The starting design was an antibody Fv lying across a mostly helical face of an Hpt domain-containing protein from Paracoccaceae. Every structure here was computed, and every verdict on binding comes from a prediction about the interface, not from an experiment.

Target: MRMTGGVRMLPGGIAGALQRAGIGPDDGTLDVMAFETILAEFGPDLLSRVAASFRAEAQGALDALDTAVAARDAVAAGQQCHFIKGSALYLALGRLSGLCERLEGEARSGECPGPDAAASLRAEVIHGLDALIALGLLTDR

Starting design: VH: EVQLQESGPSLVKPSQTLSLTCSVTGVSIPLKLLNWIRKFPGNKFEYMGYILHPFVIFYNPSLKSRISFTRDTSKNQFYLKLNSVTTEDTATYYCAITPRGIWGAGTTVTVSS VL: DVVMTQSPVSLPVSLGDQASISCRSSQSLVDSFGDNLLHWFLQKPGQSPKLLIYKASIRASGVPDRFSGSGSGTDFTFKISRVEAEDLGVYFCFQTKQDLITFGGGTKLEIK

This is the structural model for those sequences.
């Protein structure tokens, strides 16, 4: 089965591709119904470019979050969570976007995310990237 | 029921910045591909690019040094700025949600001294 | 950049004639799903572009069946089986295979 360019060509569909990568199709990493809707609207080539943009920008956003957390700057931390949340929504990364939503909400109320929360967000970004690779939207590098 | 309307100046002097607004009714702009296109005299269309999200933007490489897109989801609007205009930027400017889909009626901008 | 070459530039017809318009691309327009990302629209003076055919051969909603499209890869054809007065205007092809969308030069359909 070709992995380049074709989510619809995945053996066992989206759920099968996720399971082969060790990602539970129901664990929330990917919102499968939302993903099918987004894929139908944008097509696989545009969605792959969105995924590539997310990978390219995510490291900088996570580093800025770590800096804001170290400075106890709730506003800056919230801004990075908001940025990552927006990216995650366009890729149907439901668990990542939910974590970003919670941390952004806490930051908005004056509760700066701690180092443990930033580490959890970083781990969830990596998990989301693994899902996108499993779906053929990113190449493994 | 979905409608797009371009607004902005009809006359801009060379070297100034052209600013246009696309106002959208009937659908929310989040999760939509938001496009700018222009048509020169002589029926030549040029795609200017899209904004999907503040970090997912495409600019036509020929315009990249002079152009920027932004959006305001609370007003359901998206925007074009084109810096350092010349008479060669005289065109009808269109906004569109998808290039295959809904376009505005266009607004004609003349760049002249 | 994908160069779109459209011909003819002007197509004079009598009402009831068949009309045929050619569009060629400098690169294949087939995406990873096997779809041809080549589309056709009509623009009349002072009006918004109106999509007629998408993905080379699919009629847009509300478009009469006298309009058709065919072709694949780099060579595409748009046809009107019986030209009516309301069909007059400028027809354009365009591709969405690349982020940099590019357009044909247009074909003016006009009465002889």
């Amino acid at each position: 089965m070709r992995m380049t360019g074709g989510v619809r060509m995945l053996p066992g569909g989206i759920a099968g591709a996720l399971q082969r990568a060790g990602i539970g199709p129901d664990d929330g990493t990917l919102d499968v119904m939302a993903f099918e809707t987004i894929l139908a609207e944008f097509g696989p080539d545009l969605l792959s470019r969105v995924a590539a943009s997310f990978r390219a920008e995510a490291q900088g956003a996570l580093d800025a979050l770590d800096t804001a957390v170290a400075a106890r700057d709730a506003v800056a931390a919230g801004q990075q969570c908001h940025f990552i949340k927006g990216s995650a929504l366009y890729l149907a990364l439901g668990r990542l976007s939910g974590l970003c939503e919670r941390l952004e909400g806490e930051a908005r109320s004056g509760e700066c995310p701690g180092p443990d929360a930033a580490a959890s967000l970083r781990a969830e970004v990596i998990h989301g990237l693994d899902a996108l690779i499993a779906l053929g939207l990113l190449t493994d590098r | 029921e979905v409608q797009l309307q371009e607004s902005g100046p009809s006359l801009v002097k060379p070297s100034q910045t052209l600013s246009l607004t696309c106002s959208v009714t009937g659908v929310s702009i989040p999760l939509k591909l938001l496009n700018w296109i222009r048509k020169f005299p002589g029926n030549k269309f040029e795609y200017m690019g899209y904004i999907l999200h503040p970090f997912v933007i495409f600019y036509n490489p020929s315009l990249k040094s002079r152009i920027s897109f932004t959006r305001d989801t609370s007003k359901n609007q998206f925007y074009l700025k084109l810096n350092s205009v010349t008479t060669e930027d005289t065109a009808t400017y269109y906004c569109a949600i998808t290039p295959r889909g809904i376009w505005g009626a266009g607004t004609t901008v003349t760049v002249s001294s | 950049d994908v160069v779109m070459t459209q011909s003819p530039v002007s197509l004079p017809v009598s009402l009831g004639d068949q009309a045929s318009i050619s569009c060629r691309s400098s690169q294949s327009l087939v995406d990873s799903f096997g779809d041809n990302l080549l589309h056709w629209f009509l623009q009349k003076p002072g009006q918004s572009p109106k999509l007629l055919i998408y993905k080379a051969s699919i009629r847009a909603s509300g478009v009469p069946d006298r309009f058709s499209g065919s072709g694949s890869g780099t060579d595409f054809t748009f046809k009107i089986s019986r030209v009516e007065a309301e069909d007059l205007g400028v027809y354009f092809c365009f591709q969405t295979k690349q982020d940099l969308i590019t357009f044909g030069g247009g074909t003016k359909l006009e009465i002889k």

Numbering runs sequentially along each chain, not by an antibody scheme. Heavy-chain Leu31, Leu52, His53 and Arg71 gathered around the target's Tyr90, while heavy-chain Leu33 and Tyr50 rested on its Leu46. Light-chain Phe33 lay against the target's N-terminal loop, Leu39 and Pro44, and light-chain Asp99 formed a salt bridge with its Arg49. Each mutant was built on, and compared with, the best design so far: the baseline.

The first mutant, heavy-chain Leu31 to Gly and Leu52 to Ile, was predicted to hurt binding. Both leucines had pressed against the target's Tyr90 and hydrogen-bonded to it through their backbones. The mutant could not be placed reliably, leaving the cause unclear, and the starting design stayed.

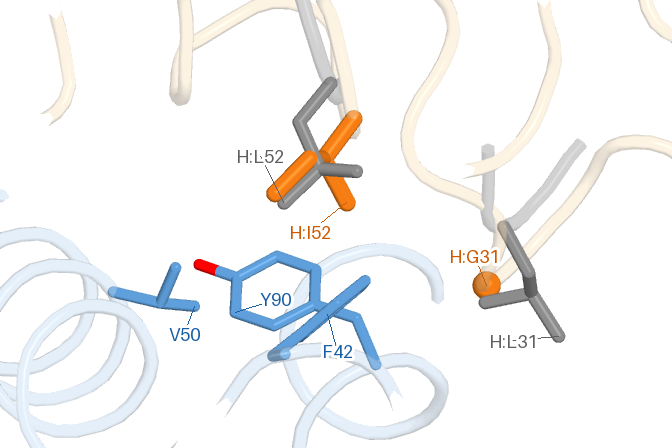
Heavy-chain Leu31 to Gly and Leu52 to Ile near the target's Phe42, Val50 and Tyr90, with old side chains gray, new ones orange and target residues blue. These views use one predicted model apiece and draw its polar contacts as dashes; the text counts only contacts that most of the models share.

Heavy-chain Leu52 to Ile, His53 to Lys and Val56 to Phe, with light-chain Phe33 to Tyr, gave a mutant expected to bind better. It became the baseline. Heavy-chain Ile52 kept the target's Phe42 and Tyr90 and added Leu46, while Lys53 stayed against Tyr90. Where valine had reached only the target's Val50, heavy-chain Phe56 also covered Leu46, Arg49 and Ser53. Light-chain Tyr33 traded the target's Gly6 and Arg8 for Leu10. Fuller hydrophobic packing may explain the gain, though no swap was isolated.

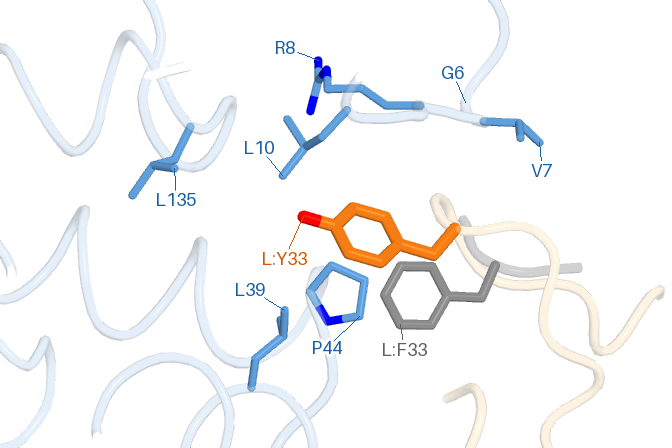
Light-chain Phe33 to Tyr beside the target's Arg8, Leu10, Leu39 and Pro44.

With heavy-chain Leu31 to Pro and Thr98 to Gln, plus light-chain Ser32 to Arg and Asp99 to Leu, predicted binding was greatly diminished. No dependable pose emerged. Proline lacks a backbone NH, which may have disturbed the bond to the target's Tyr90. Leucine could not replace the salt bridge to its Arg49, and light-chain Ser32 had bonded to its Arg8 and Asp45.

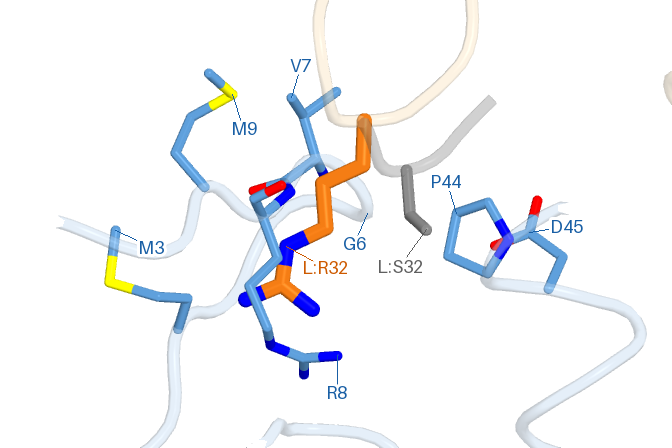
Light-chain Ser32 to Arg, laid onto the earlier pose, near the target's Arg8, Pro44 and Asp45.

For heavy-chain Pro30 to Glu and Ile52 to Asn, the computed verdict was a badly impaired binder. The proline had only grazed the target's Tyr90, but the isoleucine had nestled among its Phe42, Leu46 and Tyr90. Polar asparagine plausibly suited that greasy patch poorly, though there was no trustworthy pose to check.

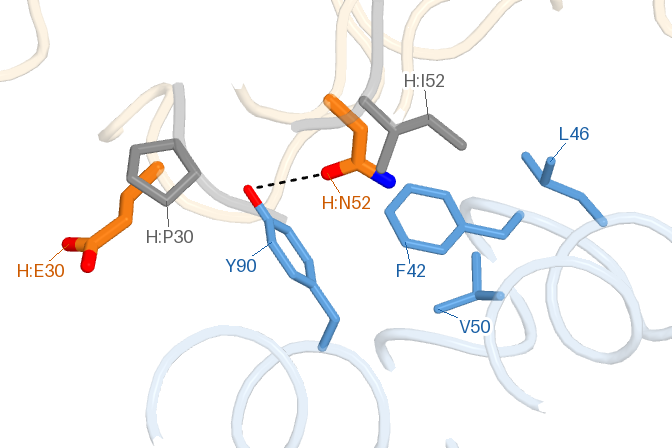
Heavy-chain Pro30 to Glu and Ile52 to Asn near the target's Phe42, Leu46 and Tyr90.

Heavy-chain Lys32 to Arg and Pro99 to Arg improved modelled binding, and both were carried forward. Heavy-chain Arg32 only brushed the target's Glu41 and Phe42. Heavy-chain Arg99 hydrogen-bonded to the backbone of that Phe42, where proline had merely skimmed Glu41. Arginine's reach and hydrogen-bond donors seem suited to this acidic end of a helix.

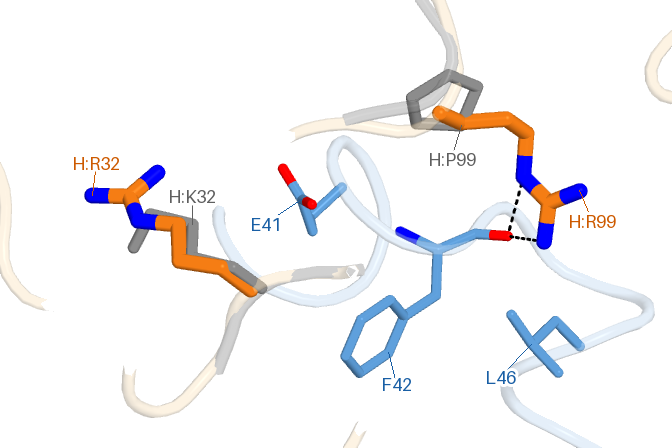
Heavy-chain Lys32 to Arg and Pro99 to Arg beside the target's Glu41, Phe42 and Leu46.

Once heavy-chain Pro30 to Ala, Arg32 to Asp and Lys53 to Arg were introduced with light-chain Ser32 to Met, the predicted interaction weakened. Heavy-chain Arg53 gained a salt bridge to the target's Glu57, and light-chain Met32 lay against its Pro44 and Asp45. The backbone bond to the target's Tyr90 passed from heavy-chain Leu31 to Ala30. However, heavy-chain Asp32 put negative charge beside the target's Glu41, and repulsion may have outweighed the additions.

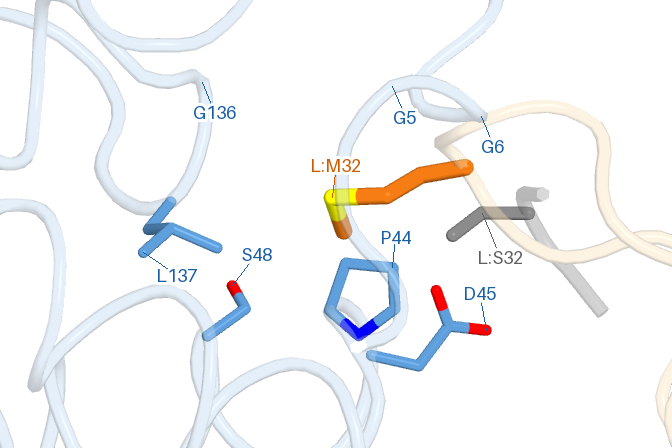
Light-chain Ser32 to Met near the target's Pro44, Asp45 and Ser48.

Heavy-chain Leu33 to His and Phe56 to Trp, with light-chain Tyr33 to Glu, were predicted to hurt binding severely. The mutant found no convincing placement. All three original residues had covered nonpolar target surface: Phe42, the Leu46 and Val50 patch, and Leu39 with Pro44, respectively. More polar or bulkier replacements may have fitted poorly.

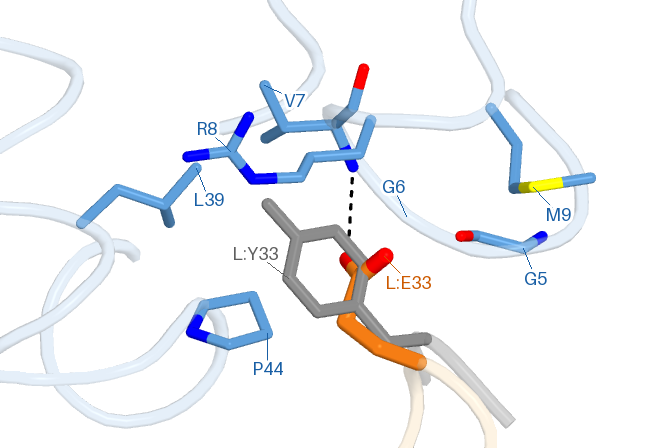
Light-chain Tyr33 to Glu near the target's Gly6, Val7, Leu39 and Pro44.

Heavy-chain Pro30 to Ile and Ile52 to Tyr, with light-chain Asp35 to Val, left the antibody less able to bind in the prediction. Heavy-chain Tyr52 still met the target's Phe42 and Tyr90 but missed Leu46, and heavy-chain Ile30 made no lasting contact. Light-chain Val35 forfeited a salt bridge to the target's Arg8, and heavy-chain Leu31 lost its bond to Tyr90. Any of these losses could have mattered.

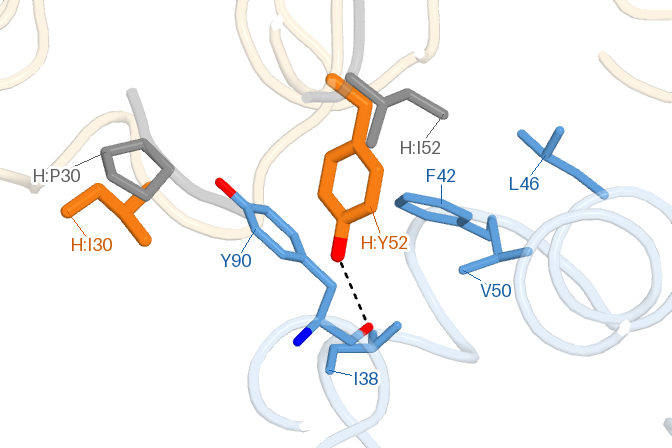
Heavy-chain Pro30 to Ile and Ile52 to Tyr near the target's Phe42, Leu46 and Tyr90.

With heavy-chain Leu31 to Lys, Lys53 to Met and Arg99 to Tyr, plus light-chain Asp35 to Phe, modelled binding was diminished. Heavy-chain Lys31 preserved leucine's contacts, and Tyr99 bonded to the backbone of the target's Ala40 instead of Phe42. Heavy-chain Met53 gave up a hydrogen bond to the target's Ser87, and light-chain Phe35 lost the Arg8 salt bridge. Shedding those polar links was a plausible cost.

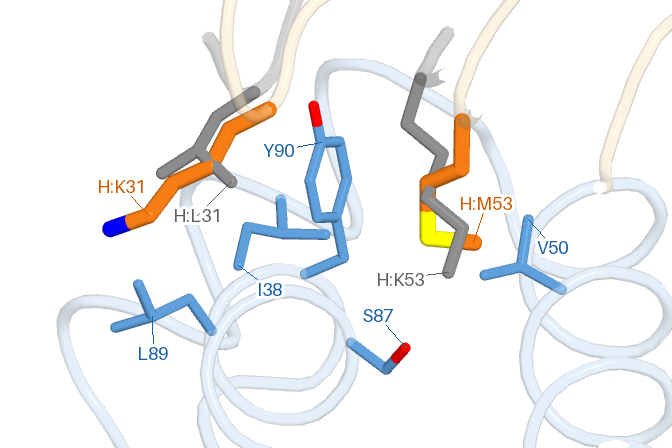
Heavy-chain Leu31 to Lys and Lys53 to Met near the target's Ser87, Leu89 and Tyr90.

For heavy-chain Pro30 to Val and light-chain Leu29 to Ile, the computed verdict was an improved binder, and this became the baseline. Direct contacts did not explain it: valine grazed the target's Tyr90 as proline had, and neither light-chain residue held the target. Elsewhere, light-chain Lys97 gained a salt bridge to the target's Asp45, perhaps through a small loop adjustment.

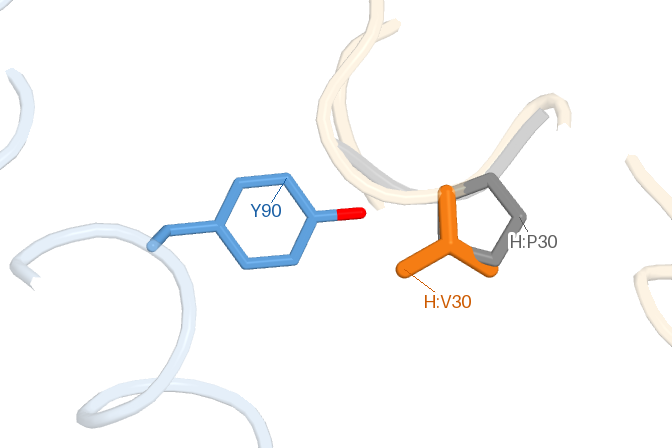
Heavy-chain Pro30 to Val beside the target's Tyr90.

Heavy-chain Tyr50 to Trp, Phe56 to Gly and Arg99 to Leu impaired modelled binding. The pose moved. Tryptophan leaned more firmly on the target's Leu46, and leucine removed a positive charge that had by then sat near its Arg49. But glycine abandoned the whole patch that heavy-chain Phe56 had covered, probably the larger effect.

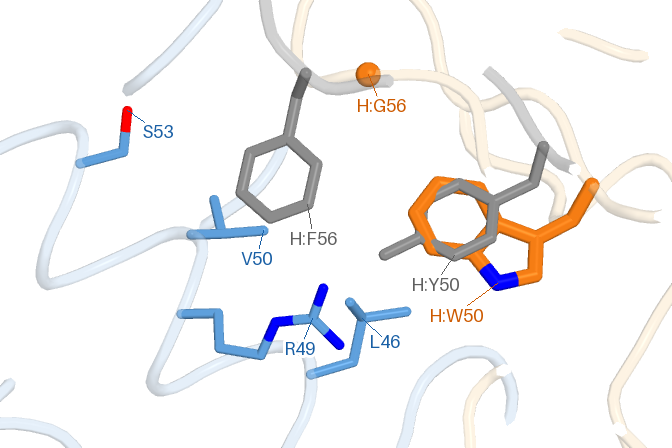
Heavy-chain Tyr50 to Trp and Phe56 to Gly near the target's Leu46, Arg49, Val50 and Ser53.

Once heavy-chain Arg100 to Trp and light-chain Asp31 to Phe were introduced, the predicted interaction weakened sharply. Neither residue at heavy-chain position 100 made steady contact. The phenylalanine added the target's Leu39 and Leu137 to the existing Pro44 contact, but the antibody shifted. Heavy-chain Arg71 lost its hydrogen bond to the target's Tyr90, and light-chain Ser32 its bond to Asp45. Local packing apparently came at the expense of the wider fit.

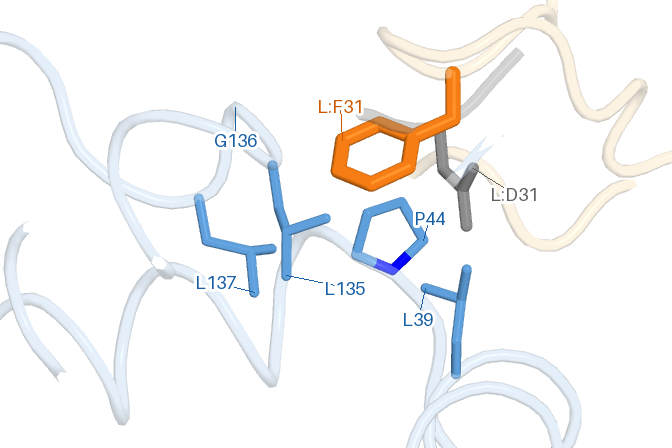
Light-chain Asp31 to Phe near the target's Leu39, Pro44 and Leu137, with the old binder laid onto the new pose.

Heavy-chain Tyr50 to Leu and Phe56 to Trp, with light-chain Ser32 to Lys, were predicted to hurt binding greatly. Light-chain Lys32 made new hydrogen bonds to the target's Ser48 and Gly136. However, heavy-chain Leu50 lost tyrosine's faint touch on the target's Leu46 and Arg49, and Trp56 no longer reached its Val50 or Ser53. Tryptophan had now featured there in two much poorer mutants, hinting that the larger ring fitted badly.

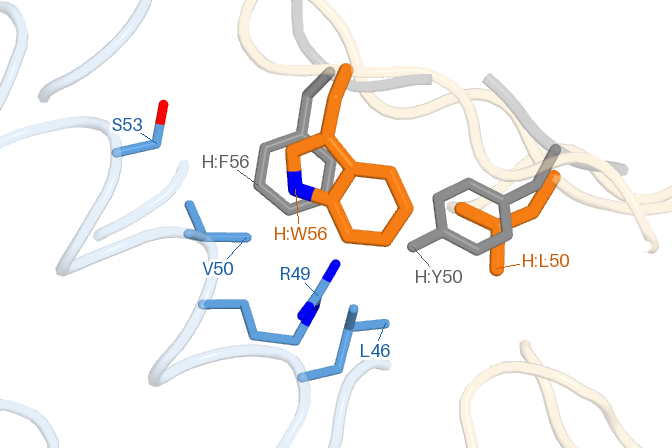
Heavy-chain Tyr50 to Leu and Phe56 to Trp near the target's Leu46, Arg49, Val50 and Ser53.

Heavy-chain Leu31 to Gly and Thr98 to Val, with light-chain Leu37 to Ala, gave a mutant expected to bind better, and all three were kept. Glycine surrendered leucine's packing on the target's Leu89 and Tyr90 but retained the backbone bond to Tyr90. Valine lost threonine's contact with the target's Glu41, and light-chain position 37 stayed clear of the target. Meanwhile, heavy-chain Arg32 formed a salt bridge with Glu41 and Leu33 regained the target's Leu46, so smaller side chains may have let neighbours settle. The same glycine had appeared in the weaker first mutant, suggesting that context mattered.

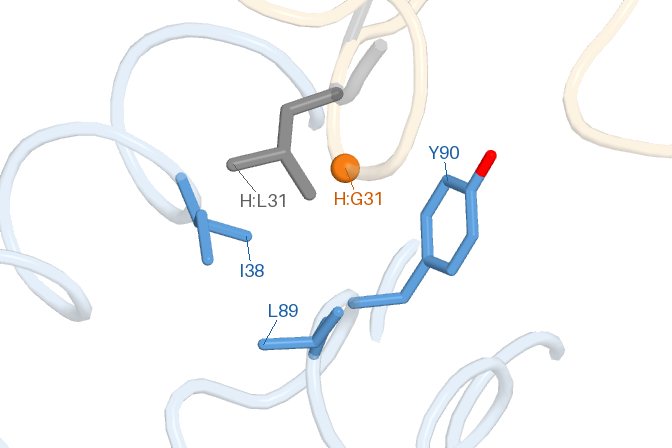
Heavy-chain Leu31 to Gly near the target's Ile38, Leu89 and Tyr90.

That mutant was the best overall, with a confidently modelled interface and far better predicted binding than the starting design.

Final design: VH: EVQLQESGPSLVKPSQTLSLTCSVTGVSIVGRLLNWIRKFPGNKFEYMGYIIKPFFIFYNPSLKSRISFTRDTSKNQFYLKLNSVTTEDTATYYCAIVRRGIWGAGTTVTVSS VL: DVVMTQSPVSLPVSLGDQASISCRSSQSIVDSYGDNALHWFLQKPGQSPKLLIYKASIRASGVPDRFSGSGSGTDFTFKISRVEAEDLGVYFCFQTKQDLITFGGGTKLEIK

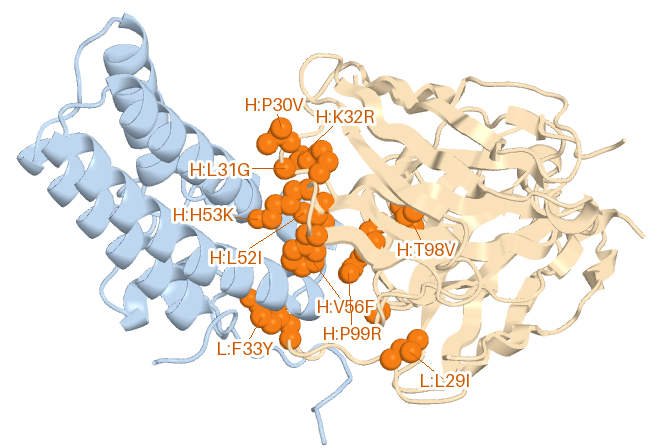
The whole final complex, with the target pale blue, the binder pale orange and side chains that differ from the start as orange spheres.

The predictions favored hydrophobic cover for the target's Phe42, Leu46, Val50 and Tyr90, supplied by heavy-chain Leu33, Ile52 and Phe56. Tyr90 also took hydrogen bonds from heavy-chain Arg71 and the backbones of positions 31 and 52, so position 31 needed no large side chain. Light-chain Tyr33 provided an aromatic ring for the target's Met9, Leu10, Leu39 and Pro44.

Around that core, they favored complementary charge: heavy-chain Arg32 and Arg100 at the target's Glu41, heavy-chain Lys53 at its Glu57, light-chain Lys97 at its Asp45 and light-chain Asp99 at its Arg49. Heavy-chain Arg99 and light-chain Ser32 added hydrogen bonds.

Swaps always came in groups, so the warnings are inferences. The predictions leaned against an acid beside the target's Glu41, polar replacements on its hydrophobic patches, glycine or tryptophan at heavy-chain position 56, losing light-chain Asp35, and extra bulk that displaces existing hydrogen bonds.